# Fitting a nanobody to DgyrCDS12192

How can a few loops grip a surface that mixes exposed backbone, greasy side chains and charges of both signs? That is the problem posed by this site on DgyrCDS12192, a eumetazoan protein, where a helix lies beside the edge of a β-sheet. The binding effects described here are all predicted from computed structures, and none has been measured.

The target, possibly one domain of the full protein: MADSITVYYTSVSSDMQLKHKQTYILNILESKKIDFTVVDIAVEPEAKEKMREILENPKAIPPQLCKGDVYLGDYEAFYDAVENSELNTFLRL

The starting nanobody: QVQLVESGGGLAQAGGSLRLSCAASGRISDGNPMAWFRQPPGKEREFVAAGIFAIDFTYYADSVKGRFTISRDNAKNTVYLQMNSLKPEDTAVYYCAANTGSRWRSRGDFDYWGQGTQVTVSS

Backbone model:
Amino acid sequence: MADSITVYYTSVSSDMQLKHKQTYILNILESKKIDFTVVDIAVEPEAKEKMREILENPKAIPPQLCKGDVYLGDYEAFYDAVENSELNTFLRL
Amino acid sequence: QVQLVESGGGLAQAGGSLRLSCAASGRISDGNPMAWFRQPPGKEREFVAAGIFAIDFTYYADSVKGRFTISRDNAKNTVYLQMNSLKPEDTAVYYCAANTGSRWRSRGDFDYWGQGTQVTVSS
Repeated sequence: MADSITVYYTSVSSDMQLKHKQTYILNILESKKIDFTVVDIAVEPEAKEKMREILENPKAIPPQLCKGDVYLGDYEAFYDAVENSELNTFLRL
Repeated sequence: QVQLVESGGGLAQAGGSLRLSCAASGRISDGNPMAWFRQPPGKEREFVAAGIFAIDFTYYADSVKGRFTISRDNAKNTVYLQMNSLKPEDTAVYYCAANTGSRWRSRGDFDYWGQGTQVTVSS
């Protein structure tokens, strides 16, 4: 299993809140020098199915954070972890 | 096939500005990550800036933060590097880079590279 953090996201959306959530996550990860991989589910339909399989939620939408096949959380969970200074625990670092 | 062509390099004075352009052809969109790297004389190629413009995500090497800005003109399929407050240590060959796949590792390698454009900053 890969131990890298994967951010599932979409490059195709008219939802400005969704765009903001995706950018917030990536900005925080980059500012803290945390290695990650992004996966664009608009370009890779199999990745959307993989994301939904990991989450066990057929209606899941990006952004979503995983570590290998382990679900870490969504934007709200990520945001709460940042606000509570628990990001490393949240990302299982 | 993707082709990347840099332009806009040249000679600048310290404290001056230059704007580099990278014209992309082939299957590149604002959802694909694009980046600038540079190779100073006698040194290894190093990261400068990158972005995924469809989601307004950009990031920079610490040495250029606040001085350089990466941006994109979607109509021309062109990425820019605005370089302000230039220093002699910014002297390098600047390369444009891009990926076309659905996956991209932060701080990872890029699949496509331009031929480079020389930037020389004198004191």

Residues are numbered sequentially along each chain, not by an antibody scheme. The binder's CDR2 loop faces the target's helix around L26 and E30, while CDR3 follows the target's backbone from F36 to D40. Every swap is in the binder, and each round is compared with the baseline, the best design so far.

## Round 1: F57I and S106N

F57 in CDR2 rests against the target's L26 and N27, while S106 in CDR3 hydrogen-bonds to the backbone of target F36. What happens with isoleucine and asparagine in their places?

Predicted binding is weaker. N106 adds hydrogen bonds to the target's E30 and I34, but I57 trades N27 for Q22, and binder I55 loses its backbone bond to target T23. Isoleucine may cover the helix less well than a flat ring, though neither swap is isolated.

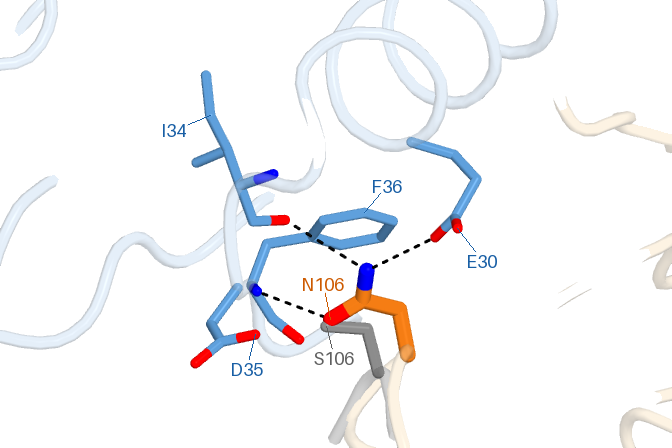
S106N beside target E30, I34, D35 and F36, with the old side chain gray, the new one orange and the target's residues blue. Each close-up shows one of several predicted models, with close polar atoms joined by dashes; a bond that most other predictions lack is treated as absent in the text.

## Round 2: A54P

A54 in CDR2 sits against the target's S11. How does proline fare here?

The swap is predicted to be damaging. P54 only grazes the target's S11 and K19. Proline restricts the backbone and lacks an amide hydrogen, either of which might disfavor this loop's fit.

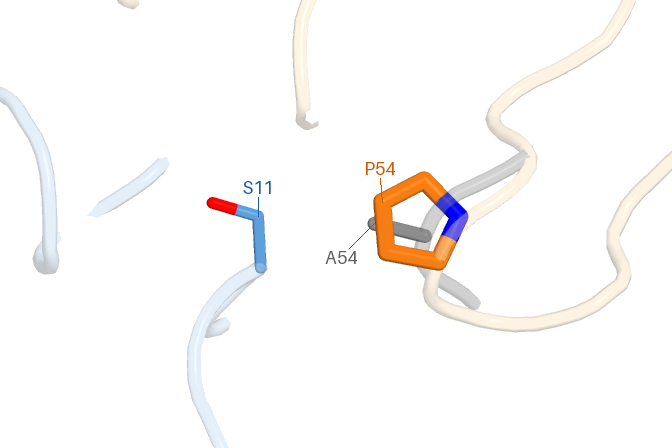
A54P beside target S11.

## Round 3: D56N and S102R

D56 in CDR2 lies at the fringe of the target's K19 and T23. S102 in CDR3 pairs its backbone with target D40, touches V43 and hydrogen-bonds to E44. What does a shift toward positive charge do?

By the model, this variant is less likely to bind. N56 remains peripheral, and R102 touches E44 without forming a salt bridge, while the D40 bond disappears. Arginine's bulk may disturb the backbone pairing, although D56N could also contribute.

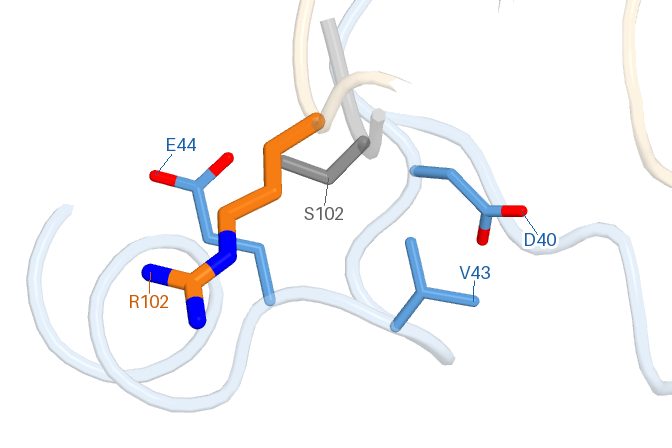
S102R with target D40, V43 and E44.

## Round 4: S106G

Binder S106 meets target F36 through both its hydroxyl and its backbone. What follows from removing the side chain?

The model predicts weaker binding. G106 scarcely reaches F36, and even the backbone bond goes, as do more distant bonds to the target's Y9 and T23. A side chain here probably helps seat CDR3.

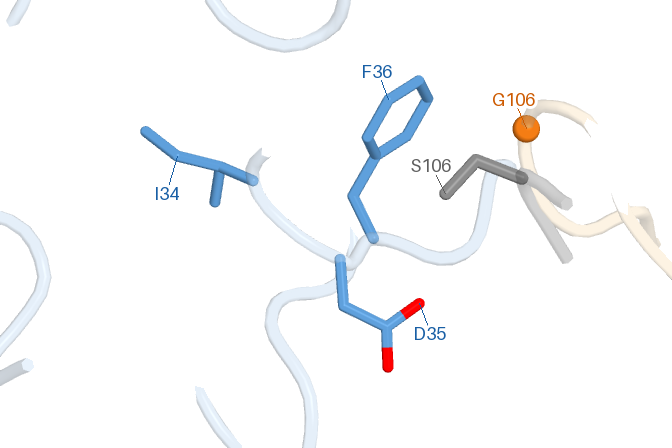
S106G near target I34, D35 and F36.

## Round 5: W104T and R107Q

In CDR3, W104 lies against target V38 and pairs with its backbone. R107 forms a salt bridge with target E30, close to the like-charged K33. How do smaller, neutral replacements compare?

They are predicted to be severely damaging. The model finds no reliable placement for the binder, so new contacts cannot be read. Losing hydrophobic cover and a salt bridge together is a plausible cause.

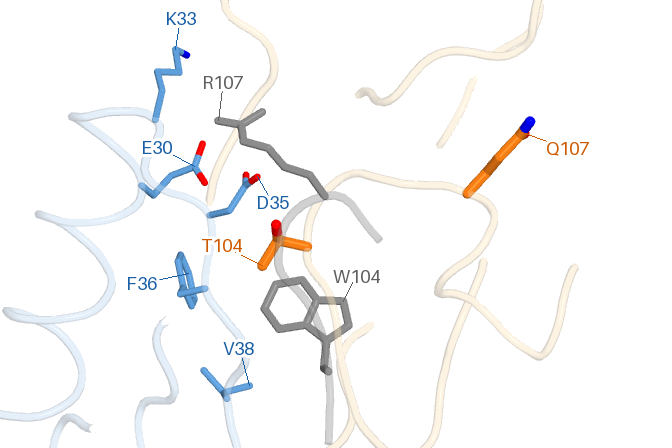
W104T and R107Q laid onto the baseline's pose, with target E30, K33, F36 and V38.

## Round 6: S102G

The side chain of binder S102 contacts the target's V43 and E44, and its backbone bonds to D40. What does glycine do here?

This swap is predicted to be advantageous, and it enters the baseline. G102 keeps only the D40 bond, and binder G31 loses its bond to target Y9, so the contacts do not explain the gain. Glycine may let the loop adopt a less strained shape.

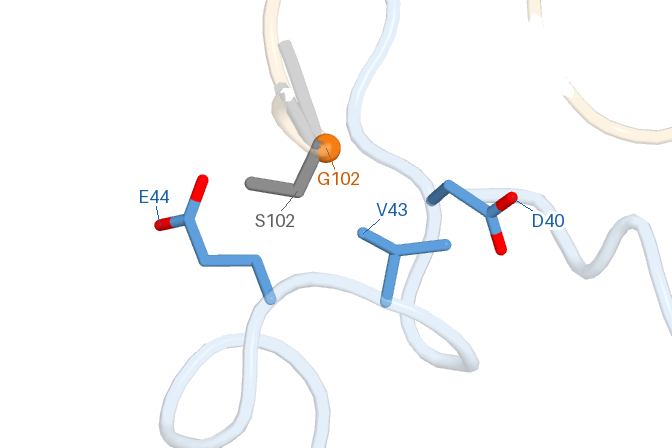
S102G with target D40, V43 and E44.

## Round 7: A54P and R103G

In this baseline, A54 touches target S11 and bonds through its backbone to K19, while R103 in CDR3 lies along target V39. What comes of pairing proline with glycine?

The variant is far less likely to bind, by the model, which cannot settle on a pose. Proline alone was less damaging in round 2, so stripping away the V39 contact probably adds to the cost.

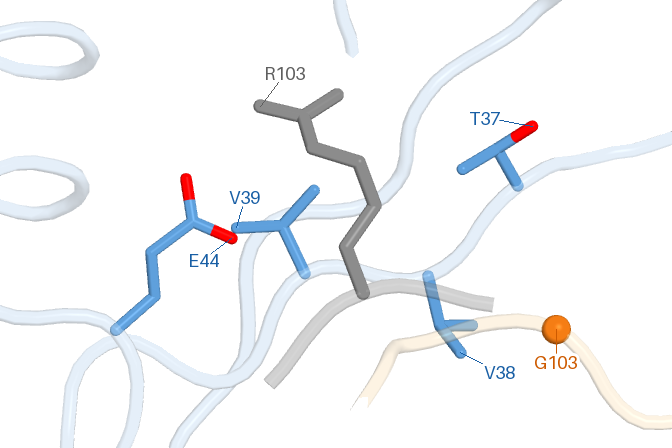
R103G laid onto the baseline's pose, with target T37, V38, V39 and E44.

## Round 8: G101T and S106Q

G101 in CDR3 just brushes target V43, and S106 holds the backbone of target F36. What is the effect of larger polar residues at both positions?

Predicted binding is stronger, and both swaps are carried forward. T101 stays peripheral, while Q106 hydrogen-bonds to the target backbone at I34 and F36. Binder I55, R103 and W104 gain contact with target K19, E44 and Y9, respectively. Glutamine's reach may help, but threonine could also be shaping the loop.

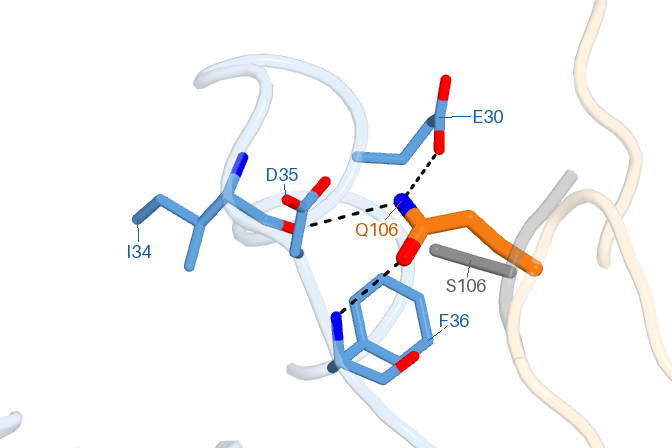
S106Q with target E30, I34, D35 and F36.

## Round 9: F57Y and G102D

Binder F57 now spans the target's L26, N27 and E30, and G102 pairs with target D40. How does the interface respond to an added hydroxyl and a carboxylate?

Predicted binding is much weaker, with no dependable pose. Aspartate would put negative charge near the target's D40 and E44, making repulsion a likely cause, though this pair cannot exclude a cost from tyrosine.

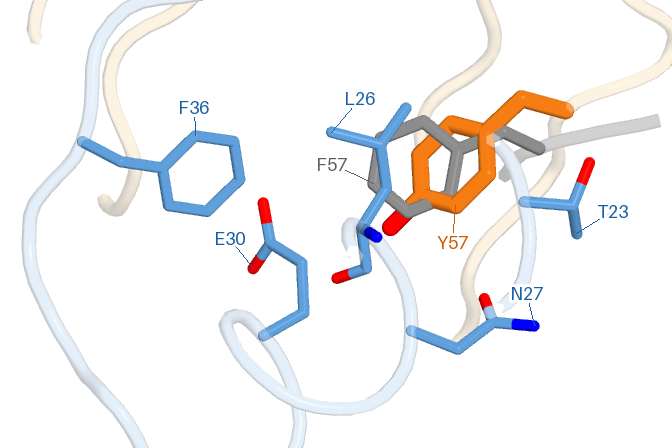
F57Y with target T23, L26, N27, E30 and F36.

## Round 10: R103I and Q106S

Binder R103 lies along target V39 and now forms a salt bridge with E44. Q106 bonds to the target's I34 and F36. Where do isoleucine and a return to serine lead?

The model rates this variant less likely to bind. I103 still touches V39 and E44 but cannot form the salt bridge, and S106 touches F36 without the hydrogen bonds. Packing alone apparently does not replace these polar links.

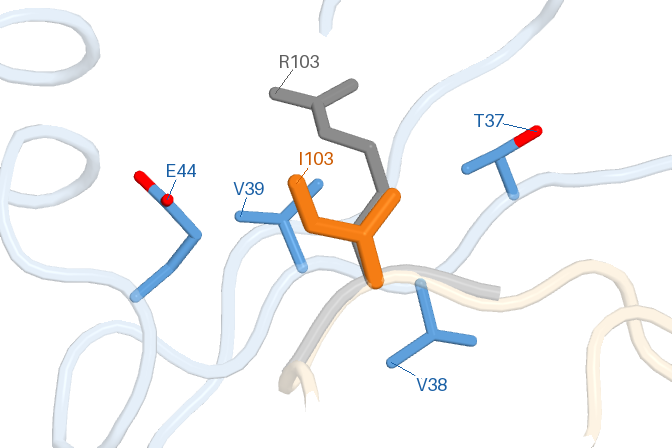
R103I with target T37, V38, V39 and E44.

## Round 11: Y59D and Q106S

Y59 in CDR2 leans on the target's E30. What if it becomes aspartate while Q106, bonded to target I34 and F36, becomes serine?

The pair is predicted to be very damaging. D59 puts a negative charge beside E30, and S106 keeps a backbone bond to F36 but misses I34. Round 10 shared Q106S and fell less, which points toward charge repulsion or the lost ring as an added cost.

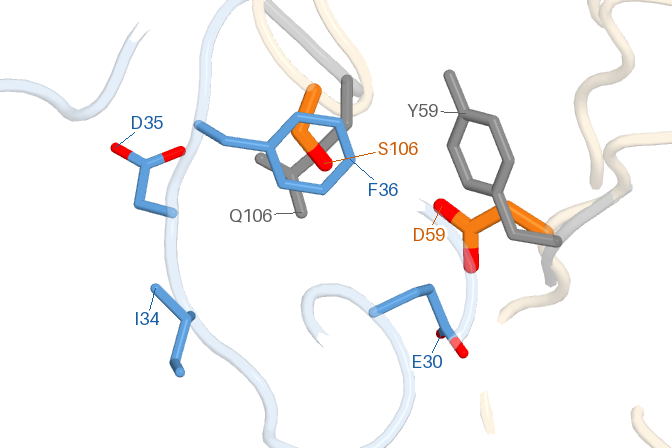
Q106S and Y59D with target E30, I34, D35 and F36.

## Round 12: F57L and Y59N

The binder's F57 and Y59 together cover the target helix at L26, N27 and E30. How do leucine and asparagine compare with these rings?

Binding is predicted to be far weaker. L57 retains only L26, N59 still touches E30, and binder D56 loses a salt bridge with target K19. No charge is added, so reduced coverage of the helix is the likelier explanation.

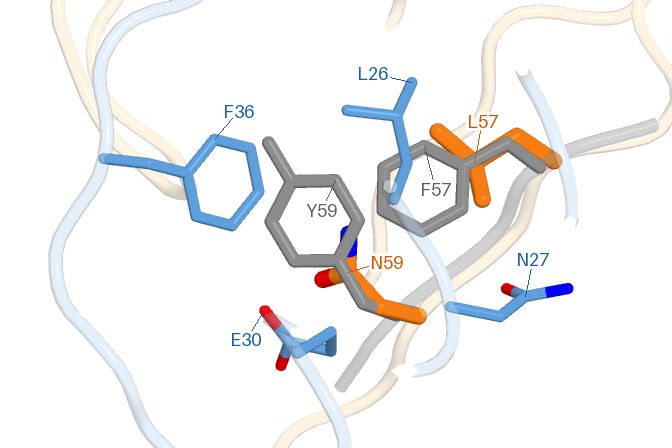
F57L and Y59N with target L26, N27, E30 and F36.

## Round 13: A54S and T101D

Here A54 only skims the target's S11 and K19, and T101 is similarly loose beside target V43 and E44. What do serine and aspartate bring?

Together they weaken predicted binding. S54 gains hydrogen bonds to S11 and K19, but D101 sits near the like-charged E44, and binder R103 loses its salt bridge to that residue. The repulsion may outweigh the new bonds.

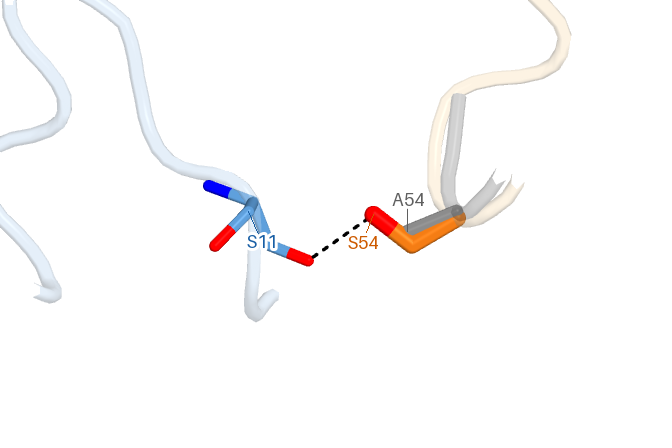
A54S beside target S11.

## Round 14: G31S and W104L

G31 in CDR1 hovers near the target's Y9, S11 and D40. W104 contacts target Y9 and V38 and pairs with the V38 backbone. What results from enlarging the first and shrinking the second?

By the model, the variant is more likely to bind, and it becomes the baseline. S31 hydrogen-bonds to target S11. L104 gives up Y9 but keeps the packing and backbone bond at V38, and binder Q106 gains backbone pairing with target F36. Leucine seems to supply enough hydrophobic surface, though the credit cannot be divided.

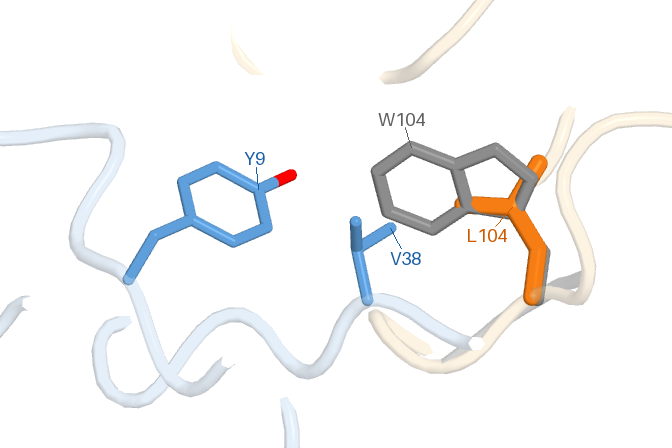
W104L with target Y9 and V38.

## Round 15: Y59L and R107Y

Binder Y59 rests on target E30, which R107 now hardly reaches. What happens when 59 becomes leucine and 107 becomes tyrosine?

The change is predicted to be damaging. L59 still touches E30 and Y107 hydrogen-bonds to it, but binder Q106 loses its bond to target I34. That loss, or poorer cover from leucine, may be responsible.

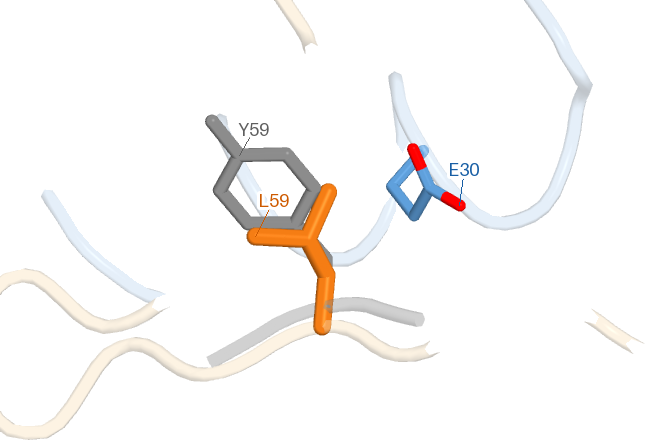
Y59L beside target E30.

## Round 16: I55F

I55 in CDR2 nestles against the target's Y9, with a backbone bond to T23. How does phenylalanine fare in this spot?

The model makes binding far less likely. F55 keeps those interactions and adds packing against target K19, T23 and L26, while binder Q106 loses its bond to target I34. The contacts hardly explain so large a drop; the ring may crowd the space between strand and helix.

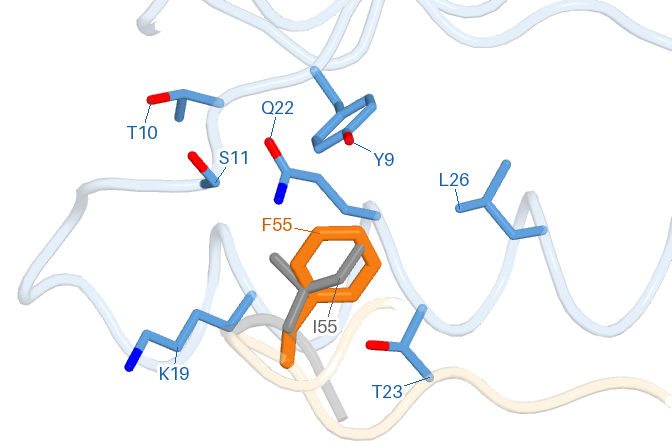
I55F among target Y9, S11, K19, Q22, T23 and L26.

## Round 17: F57Y and Q106L

Binder F57 touches the target's L26, N27, E30 and F36, while Q106 bonds to the target backbone at I34 and F36. What do tyrosine and leucine make of these positions?

The pair is predicted to be tolerated, with no clear gain, so the baseline stays. Y57 contacts T23, L26 and N27 and hydrogen-bonds to the L26 backbone. L106 exchanges hydrogen bonds for packing against E30, F36 and V38, so gains and losses may cancel. Tyrosine's acceptance here also casts more suspicion on G102D in round 9.

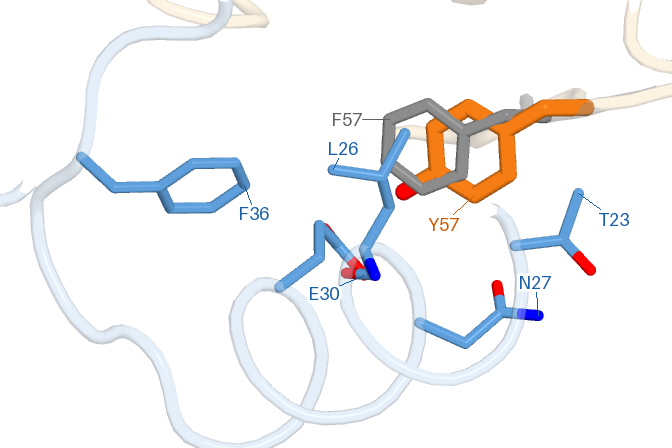
F57Y with target T23, L26, N27, E30 and F36.

## Round 18: T101V

Binder T101 makes only glancing contact with the target's V43 and E44. What changes when a methyl replaces its hydroxyl?

Predicted binding is essentially unchanged, and the baseline keeps threonine. V101 is equally peripheral, suggesting that the hydroxyl contributes little. Binder Q106 and R107 gain polar links to target E30 without evident benefit.

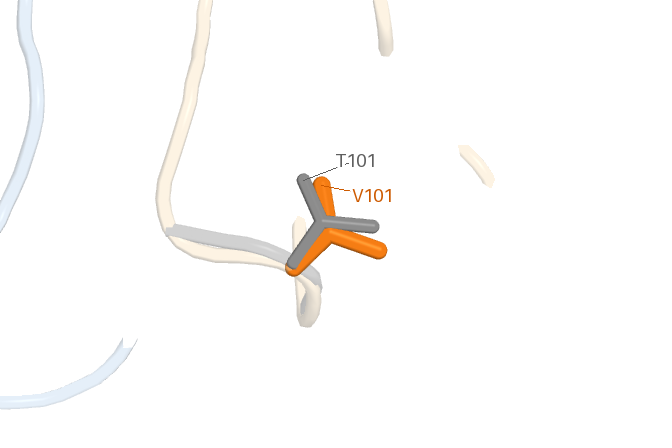
T101V, with no target residue close enough to be drawn.

## What this target wants from a binder

The best design comes from round 14 and carries G31S, G101T, S102G, W104L and S106Q. Its predicted binding is far stronger than the starting nanobody's, and the model is confident in its interface.

Its sequence: QVQLVESGGGLAQAGGSLRLSCAASGRISDSNPMAWFRQPPGKEREFVAAGIFAIDFTYYADSVKGRFTISRDNAKNTVYLQMNSLKPEDTAVYYCAANTTGRLRQRGDFDYWGQGTQVTVSS

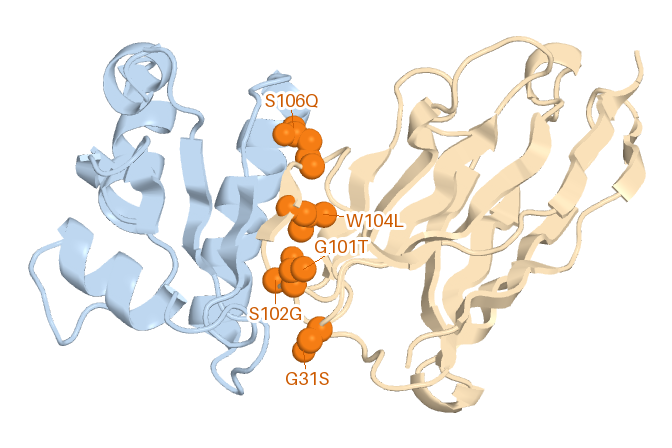
The final complex, with the target pale blue, the binder pale orange and the side chains that differ from the start as orange spheres.

The predictions favor a CDR3 whose backbone pairs with the target's exposed edge: binder 102 with D40, 104 with V38 and 106 with F36. Glycine suits 102, and leucine suffices at 104. Arginine at 103 covers target V39 and bridges to E44. Position 106 appears to need a side chain, with glutamine reaching the target's backbone and leucine tolerated alongside F57Y.

In CDR2, they favor aromatic rings at 57 and 59 against the target helix, isoleucine at 55 against target Y9, and alanine at 54. In the final model, binder S31 bonds to target S11, I52 also touches Y9, and framework D62 forms a salt bridge with target K33.

The predictions argue against proline at binder 54, phenylalanine at 55 and glycine at 106. With less certainty, since these swaps came in pairs, they disfavor aspartate at 59, 101 or 102 beside the target's acidic residues, arginine at 102, and loss of arginine at 103. Here they appear to favor fit and compatible charge over simply adding contacts.